# Mutating a minibinder against a corrinoid adenosyltransferase

The target is a bacterial corrinoid adenosyltransferase.

Target sequence: MFKIYTKQGDKGLTGLADGSRISKDDPAIELVGALDELNASFGVARVFTHTWLEPVSKMPRATLESILIALQDDLFYLGALCARGRFQRGFDITQRIEYWEKVIDGIEAQLTPLRHFILPGGSRVAALIHVSRAVCRRTERLAVHIQKQQPDVFPKGVVPFLNRLSDLLFVLARWVNKIRRVPDVEWPLV

Starting binder: FDEPYSQPELELAELPIGQLAKDYREGIAVIGDDDSEDARARRAEYEENAAILEEELRQVRALM

Structure prediction before any mutation:
Amino acid sequence: MFKIYTKQGDKGLTGLADGSRISKDDPAIELVGALDELNASFGVARVFTHTWLEPVSKMPRATLESILIALQDDLFYLGALCARGRFQRGFDITQRIEYWEKVIDGIEAQLTPLRHFILPGGSRVAALIHVSRAVCRRTERLAVHIQKQQPDVFPKGVVPFLNRLSDLLFVLARWVNKIRRVPDVEWPLV
Amino acid sequence: FDEPYSQPELELAELPIGQLAKDYREGIAVIGDDDSEDARARRAEYEENAAILEEELRQVRALM
């Protein structure tokens, strides 16, 4: 039985995927933690897809679940890259960005163009996706900050990926509200 | 799938379902001939998930 704890963590140290050890306050570790939080938030959203979609919409649920699973997989690879992990073939950040752009286009084709800002919210899953979007935007700002300090610390595609992911999450939340027939609340001044 | 879906709705469904099924098949190929207990468990999981997605994909395509 492996112990879950080690005394190295008590001294503020943690291990990297390449076996080296660094301080827990290192920016790369903070970015990996933010990516893990974002990944976990998609796990929460997935739990709720099983409870609200079942009576009405099997195909949209399968579509949404497939998107969320693939995002969690991409975030796992992104986190491993930021922790200096080594990869087997099959993960190309540029190709994944292009893929998500196709998904965004497909979703937007089903949405009415917005004239106003919307209040983040609506159905349970859409509200959770908006929370994920906020976390994604914070994660992107952290990645930009780190990249300014250490320009080559992680692949150049990480920031563009996070930027595109926040765009995806915005339209995805709108799409979820559409399939749940819960209107987005536009925000004009009353 | 009981409701009439438009072609754009079917195309959106096809894209992520199809891509995820392909990703699982690529994962199986990466595992290759590794016969460790862990590799066998992962291969079985990926095969089950791919089969589910491939069946959903066939259903989507049948409506297109």
């Amino acid at each position: 039985m492996f112990k879950i704890y080690t005394k190295q963590g008590d001294k503020g140290l943690t291990g990297l995927a390449d076996g080296s050890r660094i301080s827990k306050d290192d920016p790369a570790i903070e970015l990996v933690g933010a990516l893990d939080e974002l990944n976990a938030s998609f796990g929460v959203a997935r739990v709720f897809t099983h409870t609200w979609l079942e009576p009405v919409s099997k195909m949209p649920r399968a579509t949404l679940e497939s998107i969320l699973i693939a995002l969690q997989d991409d975030l796992f690879y992104l986190g491993a890259l930021c922790a200096r992990g080594r990869f087997q073939r099959g993960f190309d950040i540029t190709q994944r960005i292009e893929y998500w752009e196709k998904v965004i286009d497909g979703i937007e084709a089903q949405l009415t163009p917005l004239r106003h800002f919307i209040l983040p919210g609506g159905s349970r899953v859409a509200a959770l996706i908006h929370v994920s979007r906020a976390v994604c935007r914070r994660t992107e700002r952290l990645a930009v900050h780190i990249q300014k300090q250490q320009p080559d610390v992680f692949p150049k595609g990480v920031v563009p990926f996070l930027n595109r992911l926040s765009d995806l999450l915005f339209v995805l939340a709108r799409w979820v509200n559409k399939i749940r027939r819960v209107p987005d609340v536009e925000w004009p001044l009353v | 799938f009981d409701e009439p879906y438009s072609q754009p709705e079917l195309e959106l469904a096809e894209l992520p379902i199809g891509q995820l099924a392909k990703d699982y098949r690529e994962g199986i190929a990466v595992i290759g001939d590794d016969d460790s207990e862990d590799a066998r468990a992962r291969r079985a999981e990926y095969e089950e998930n791919a089969a589910i997605l491939e069946e959903e994909l066939r259903q989507v395509r049948a409506l297109m």

Every structure and effect described here comes from a prediction model, and none has been measured.

## Around the target's Met59

The first mutant, Glu9Arg with Glu56Ala, is predicted to bind far worse than the parent sequence. Glu9, in the binder's first helix, grazes the target's Met59, Gln110 and Lys178, while Glu56, in the second, grazes the target's Ala62. The model cannot place the mutant confidently. Arginine may be repelled by that lysine, though either mutation could be responsible.

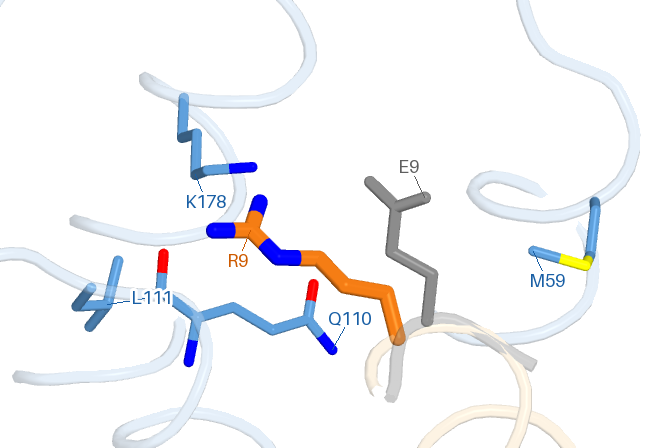
Glu9Arg overlaid on the parent pose near the target's Met59, Gln110 and Lys178, with the old side chain gray, the new one orange and target residues blue. Only one of the repeated predictions is pictured each time, with dashes for its possible hydrogen bonds; the text counts only contacts that most of the models share.

Glu56Asp with Val60Ile leaves predicted binding about the same. Asp56 still brushes the target's Ala62, and Ile60 rests on the target's Met59 as valine did. Both swaps preserve the chemistry, and the parent sequence stays.

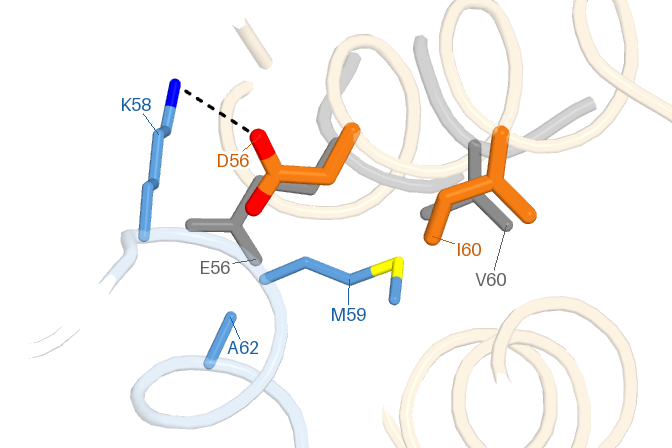
Val60Ile and Glu56Asp beside the target's Lys58, Met59 and Ala62.

Combining Glu3Tyr, Leu10Gln and Ala13Leu makes binding far less likely, by the model. Glu3, in the binder's N-terminal loop, hardly reaches the target's Val56, but Leu10 and Ala13 both sit against the target's Met59. No reliable pose emerges, perhaps because glutamine is too polar for this patch or leucine too large for alanine's space.

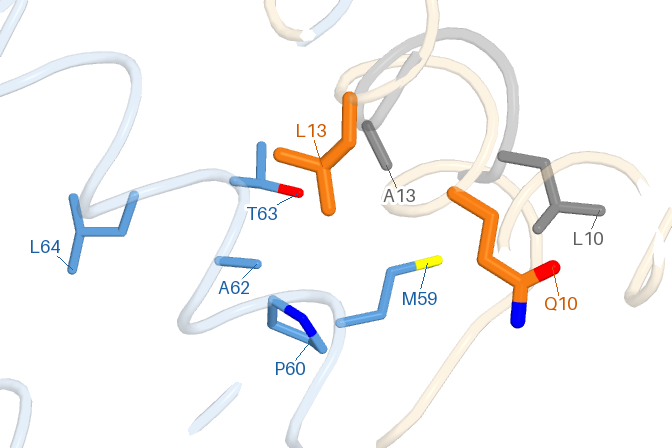
Ala13Leu and Leu10Gln overlaid on the parent pose near the target's Met59, Pro60 and Thr63.

## The middle of the first helix

Pro16Asp with Gln19Arg is predicted to bind far worse. In the parent sequence, Pro16 lies against the target's Ile67 and Gln19 against its Tyr99. The mutant's placement is uncertain, but it would plausibly put one charge on a nonpolar surface and another, positive, near the target's Arg96.

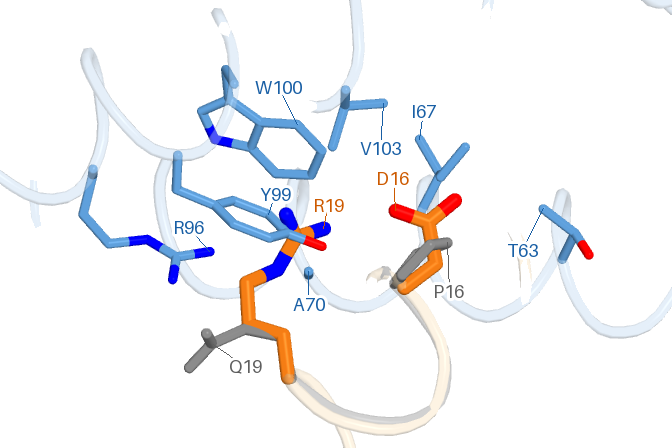
Pro16Asp and Gln19Arg overlaid on the parent pose near the target's Ile67, Arg96 and Tyr99.

With Glu3Phe and Gln19His, the binder is predicted to bind worse. His19 keeps the contact with the target's Tyr99 and adds a hydrogen bond to its Arg96, while Phe3 finds no lasting partner. Elsewhere, the binder's Tyr5 leaves the target's Pro60, and the binder's Asp23 approaches the target's Asp73. Those like charges may offset the new bond.

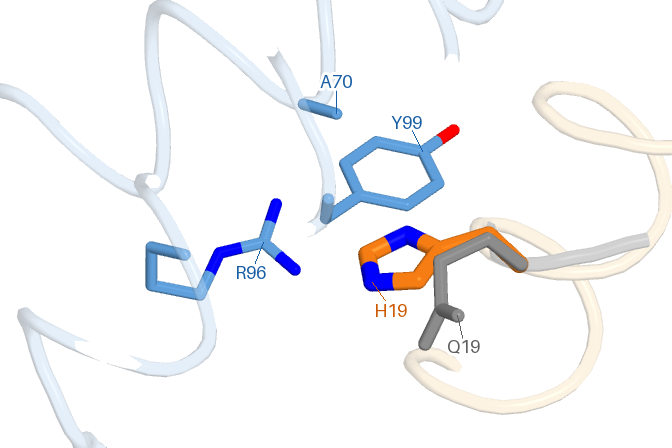
Gln19His beside the target's Ala70, Arg96 and Tyr99.

Leu12Ala with Leu20Tyr is far less likely to bind, by the model. Leu12 normally covers the target's Gly106, Ile107 and Trp175, and Leu20 its Ser66, Ile69 and Ala70. The mutant has no dependable pose. Alanine probably leaves a hydrophobic patch uncovered, and tyrosine may fit poorly.

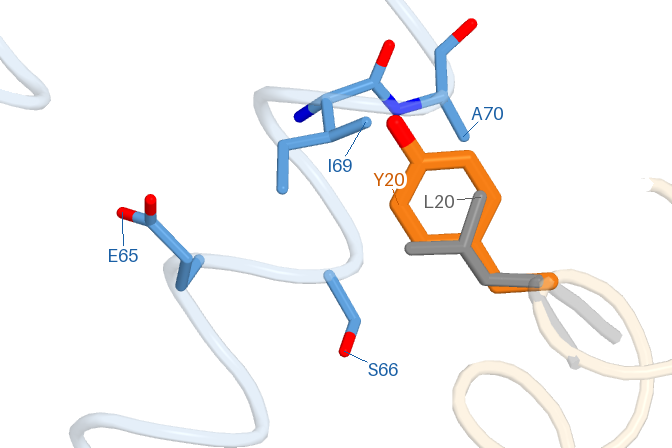
Leu20Tyr overlaid on the parent pose near the target's Ser66, Ile69 and Ala70.

Gln19Asp, Asp23Arg and Asn49His together are predicted to bind better. Asp19 retains glutamine's contact with the target's Tyr99 and forms a salt bridge with its Arg96. Where Asp23 only grazed that arginine, Arg23 makes salt bridges with the target's Asp73 and Asp74 and a backbone hydrogen bond with its Arg89.

Matching the charges seems to outweigh bringing Arg23 near the target's Arg89 and Arg96, although no mutation is tested alone. Position 49, in the second helix, has no steady target contact before or after. All three mutations enter the parent sequence.

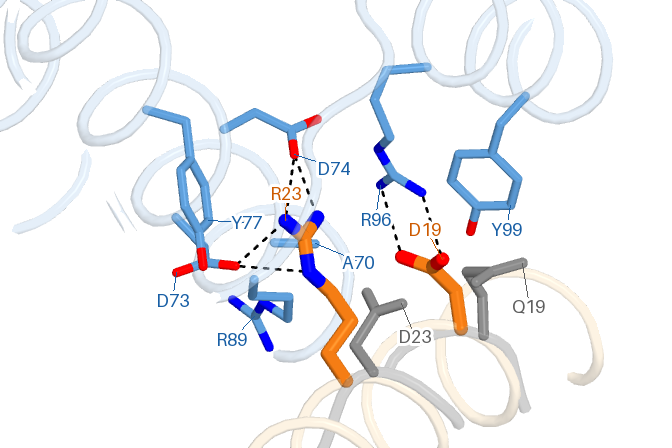
Asp23Arg and Gln19Asp beside the target's Asp73, Asp74, Arg89 and Arg96.

## The nonpolar face and the N-terminal loop

The mutant carrying Leu12Asn, Ala13Val and Ile17Tyr is predicted to bind far worse. It alters the residue covering the target's Ile107 and Trp175, along with those touching its Met59 and Ala62, and the model finds no convincing pose. Asparagine, like alanine earlier, may be a poor substitute for leucine's hydrophobic bulk, while valine and tyrosine could crowd the interface.

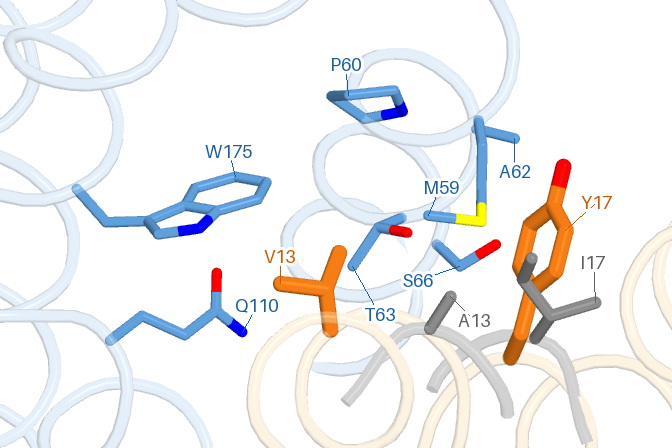
Ile17Tyr and Ala13Val overlaid on the parent pose near the target's Met59, Ala62 and Thr63.

By the model, Leu15Glu with Leu20Phe is far less likely to bind. Leu15 nestles against the target's Lys102 and Val103, with a backbone hydrogen bond to its Tyr99, and Leu20 meets the target's Ser66 and Ile69. The mutant cannot be placed with confidence. Glutamate might seem to suit the lysine, but it gives up nonpolar packing, and the bulkier phenylalanine may add to the cost.

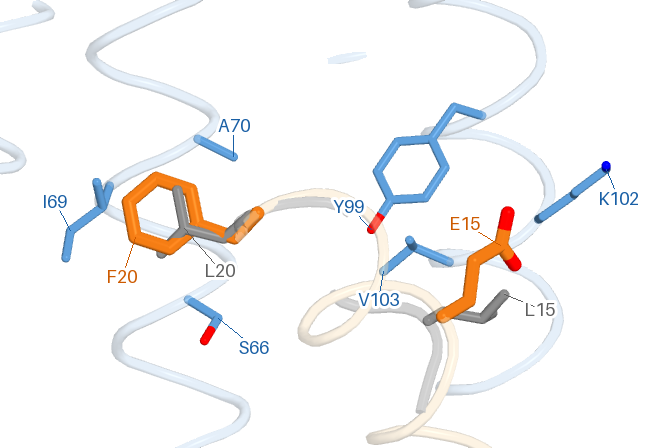
Leu20Phe and Leu15Glu overlaid on the parent pose near the target's Ser66, Ile69, Lys102 and Val103.

Ile17Ser with Val60Phe is predicted to bind far worse. The original side chains lean on the target's Ala62 and Met59, respectively, and their replacements yield no trustworthy pose. Serine offers little nonpolar surface, and phenylalanine may overfill a site that accepted isoleucine.

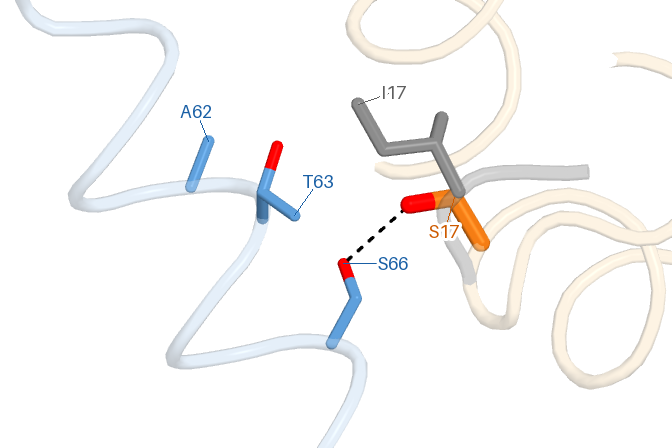
Ile17Ser beside the target's Ala62, Thr63 and Ser66.

In the N-terminal loop, Asp2Leu with Tyr5Met makes binding less likely, by the model. Leu2 reaches the target's Val56 and Ser57, where aspartate had no steady contact. Met5 keeps tyrosine's contact with the target's Met59 but loses its Pro60. The binder's Leu10 and Leu15 also slip off the target's Met59 and Val103, respectively, although the binder's Glu9 gains a salt bridge with the target's Lys178. The tyrosine ring may help seat the binder.

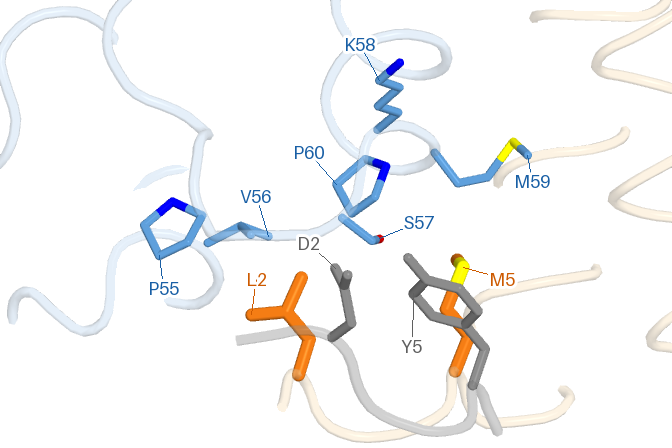
Tyr5Met and Asp2Leu beside the target's Val56, Ser57, Met59 and Pro60.

## Positions 16 to 23 and their surroundings

Asp19Gln, Arg23Ala and Glu48Arg give a mutant predicted to bind worse. Gln19 still touches the target's Tyr99 but has no salt bridge to its Arg96. Ala23 loses the bridges to the target's Asp73 and Asp74 and merely skims its Arg89. Position 48 makes no lasting target contact in either form, which supports the inference that the charged pair at 19 and 23 matters.

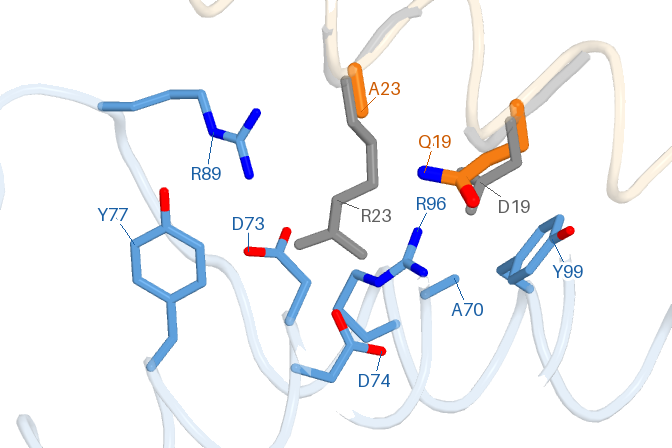
Arg23Ala and Asp19Gln beside the target's Asp73, Asp74, Arg89 and Arg96.

The combination of Pro16Asp, Leu20Arg and Val60Met is predicted to bind far worse. Pro16 touches the target's Thr63, Ser66 and Ile67, whereas Asp16 keeps the threonine, hydrogen bonds to the serine and loses the isoleucine. Arg20 gives up the target's Ile69 and only brushes its Ser66, and Met60 scarcely reaches the target's Met59. The binder's Arg23 also loses its bridge to the target's Asp74. One hydrogen bond apparently cannot repay these losses.

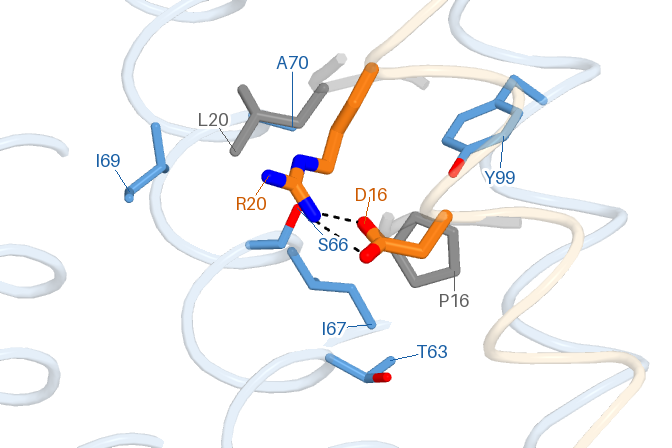
Pro16Asp and Leu20Arg beside the target's Thr63, Ser66, Ile67 and Ile69.

Pro16Ala with Ile17Leu is more likely to bind, by the model. Of proline's three partners, Ala16 keeps only the target's Ile67, and Leu17 meets the target's Ala62 as isoleucine did. The binder's Leu12 trades the target's Gly106 for its Thr63 and Val103, and the binder's Leu15 packs against the target's Tyr99. Proline strains a helix, while alanine and leucine favor one, so the helix may now settle more comfortably. Both mutations join the parent sequence.

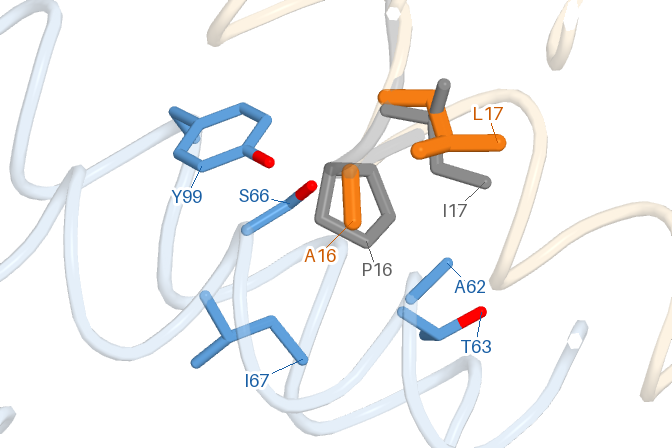
Pro16Ala and Ile17Leu beside the target's Ala62, Thr63, Ser66 and Ile67.

Tyr5Phe with Leu20Tyr is predicted to bind worse. Phe5 preserves the packing on the target's Ser57, Met59 and Pro60 but loses the hydrogen bond that tyrosine makes to that serine in the current parent sequence. Tyr20 touches the target's Ser66 and Ile69 just as leucine does, so its contacts reveal no penalty. The missing hydroxyl at position 5 is a plausible cause, though the two effects cannot be separated.

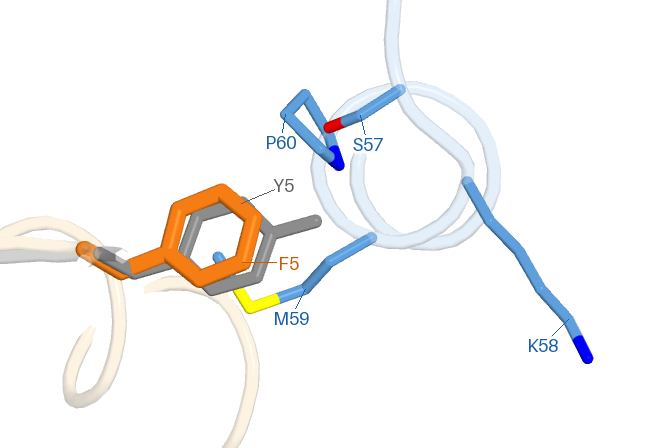
Tyr5Phe beside the target's Ser57, Met59 and Pro60.

## The whole interface

The best design carries Pro16Ala, Ile17Leu, Gln19Asp, Asp23Arg and Asn49His. It has a confidently modelled interface and is predicted to bind far better than the starting binder.

Final binder: FDEPYSQPELELAELALGDLAKRYREGIAVIGDDDSEDARARRAEYEEHAAILEEELRQVRALM

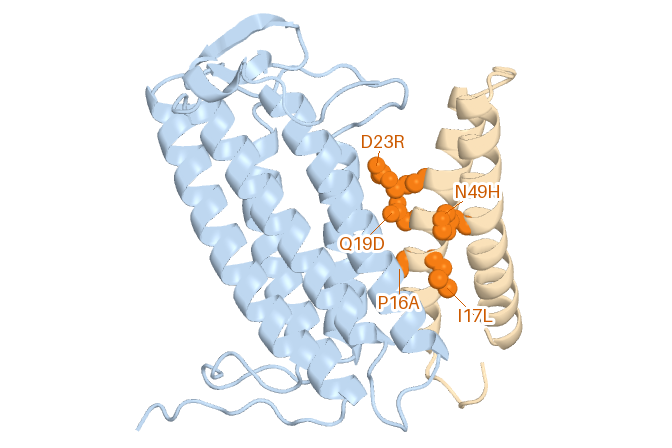
The final complex, with the target pale blue, the binder pale orange and side chains that differ from the start as orange spheres.

The predictions favor a first helix that presents nonpolar side chains followed by a charged pair. Leucines at binder positions 12, 15, 17 and 20 and alanine at 16 cover a surface that includes the target's Ala62, Ile67, Ile69, Val103, Ile107 and Trp175. An acid at 19 suits the target's Arg96, and arginine at 23 suits its Asp73 and Asp74. The binder's Phe1, Tyr5, Leu10, Ala13 and Val60 gather around the target's Met59, with tyrosine preferred at 5 and isoleucine tolerated at 60.

Because every mutant combines mutations, the warnings for single positions are tentative. The predictions argue against polar or charged replacements on the nonpolar face, shrinking Leu12, enlarging Ala13, aromatic rings at 17, 20 or 60, and arginine at 9 or 19, near the target's own positive charges.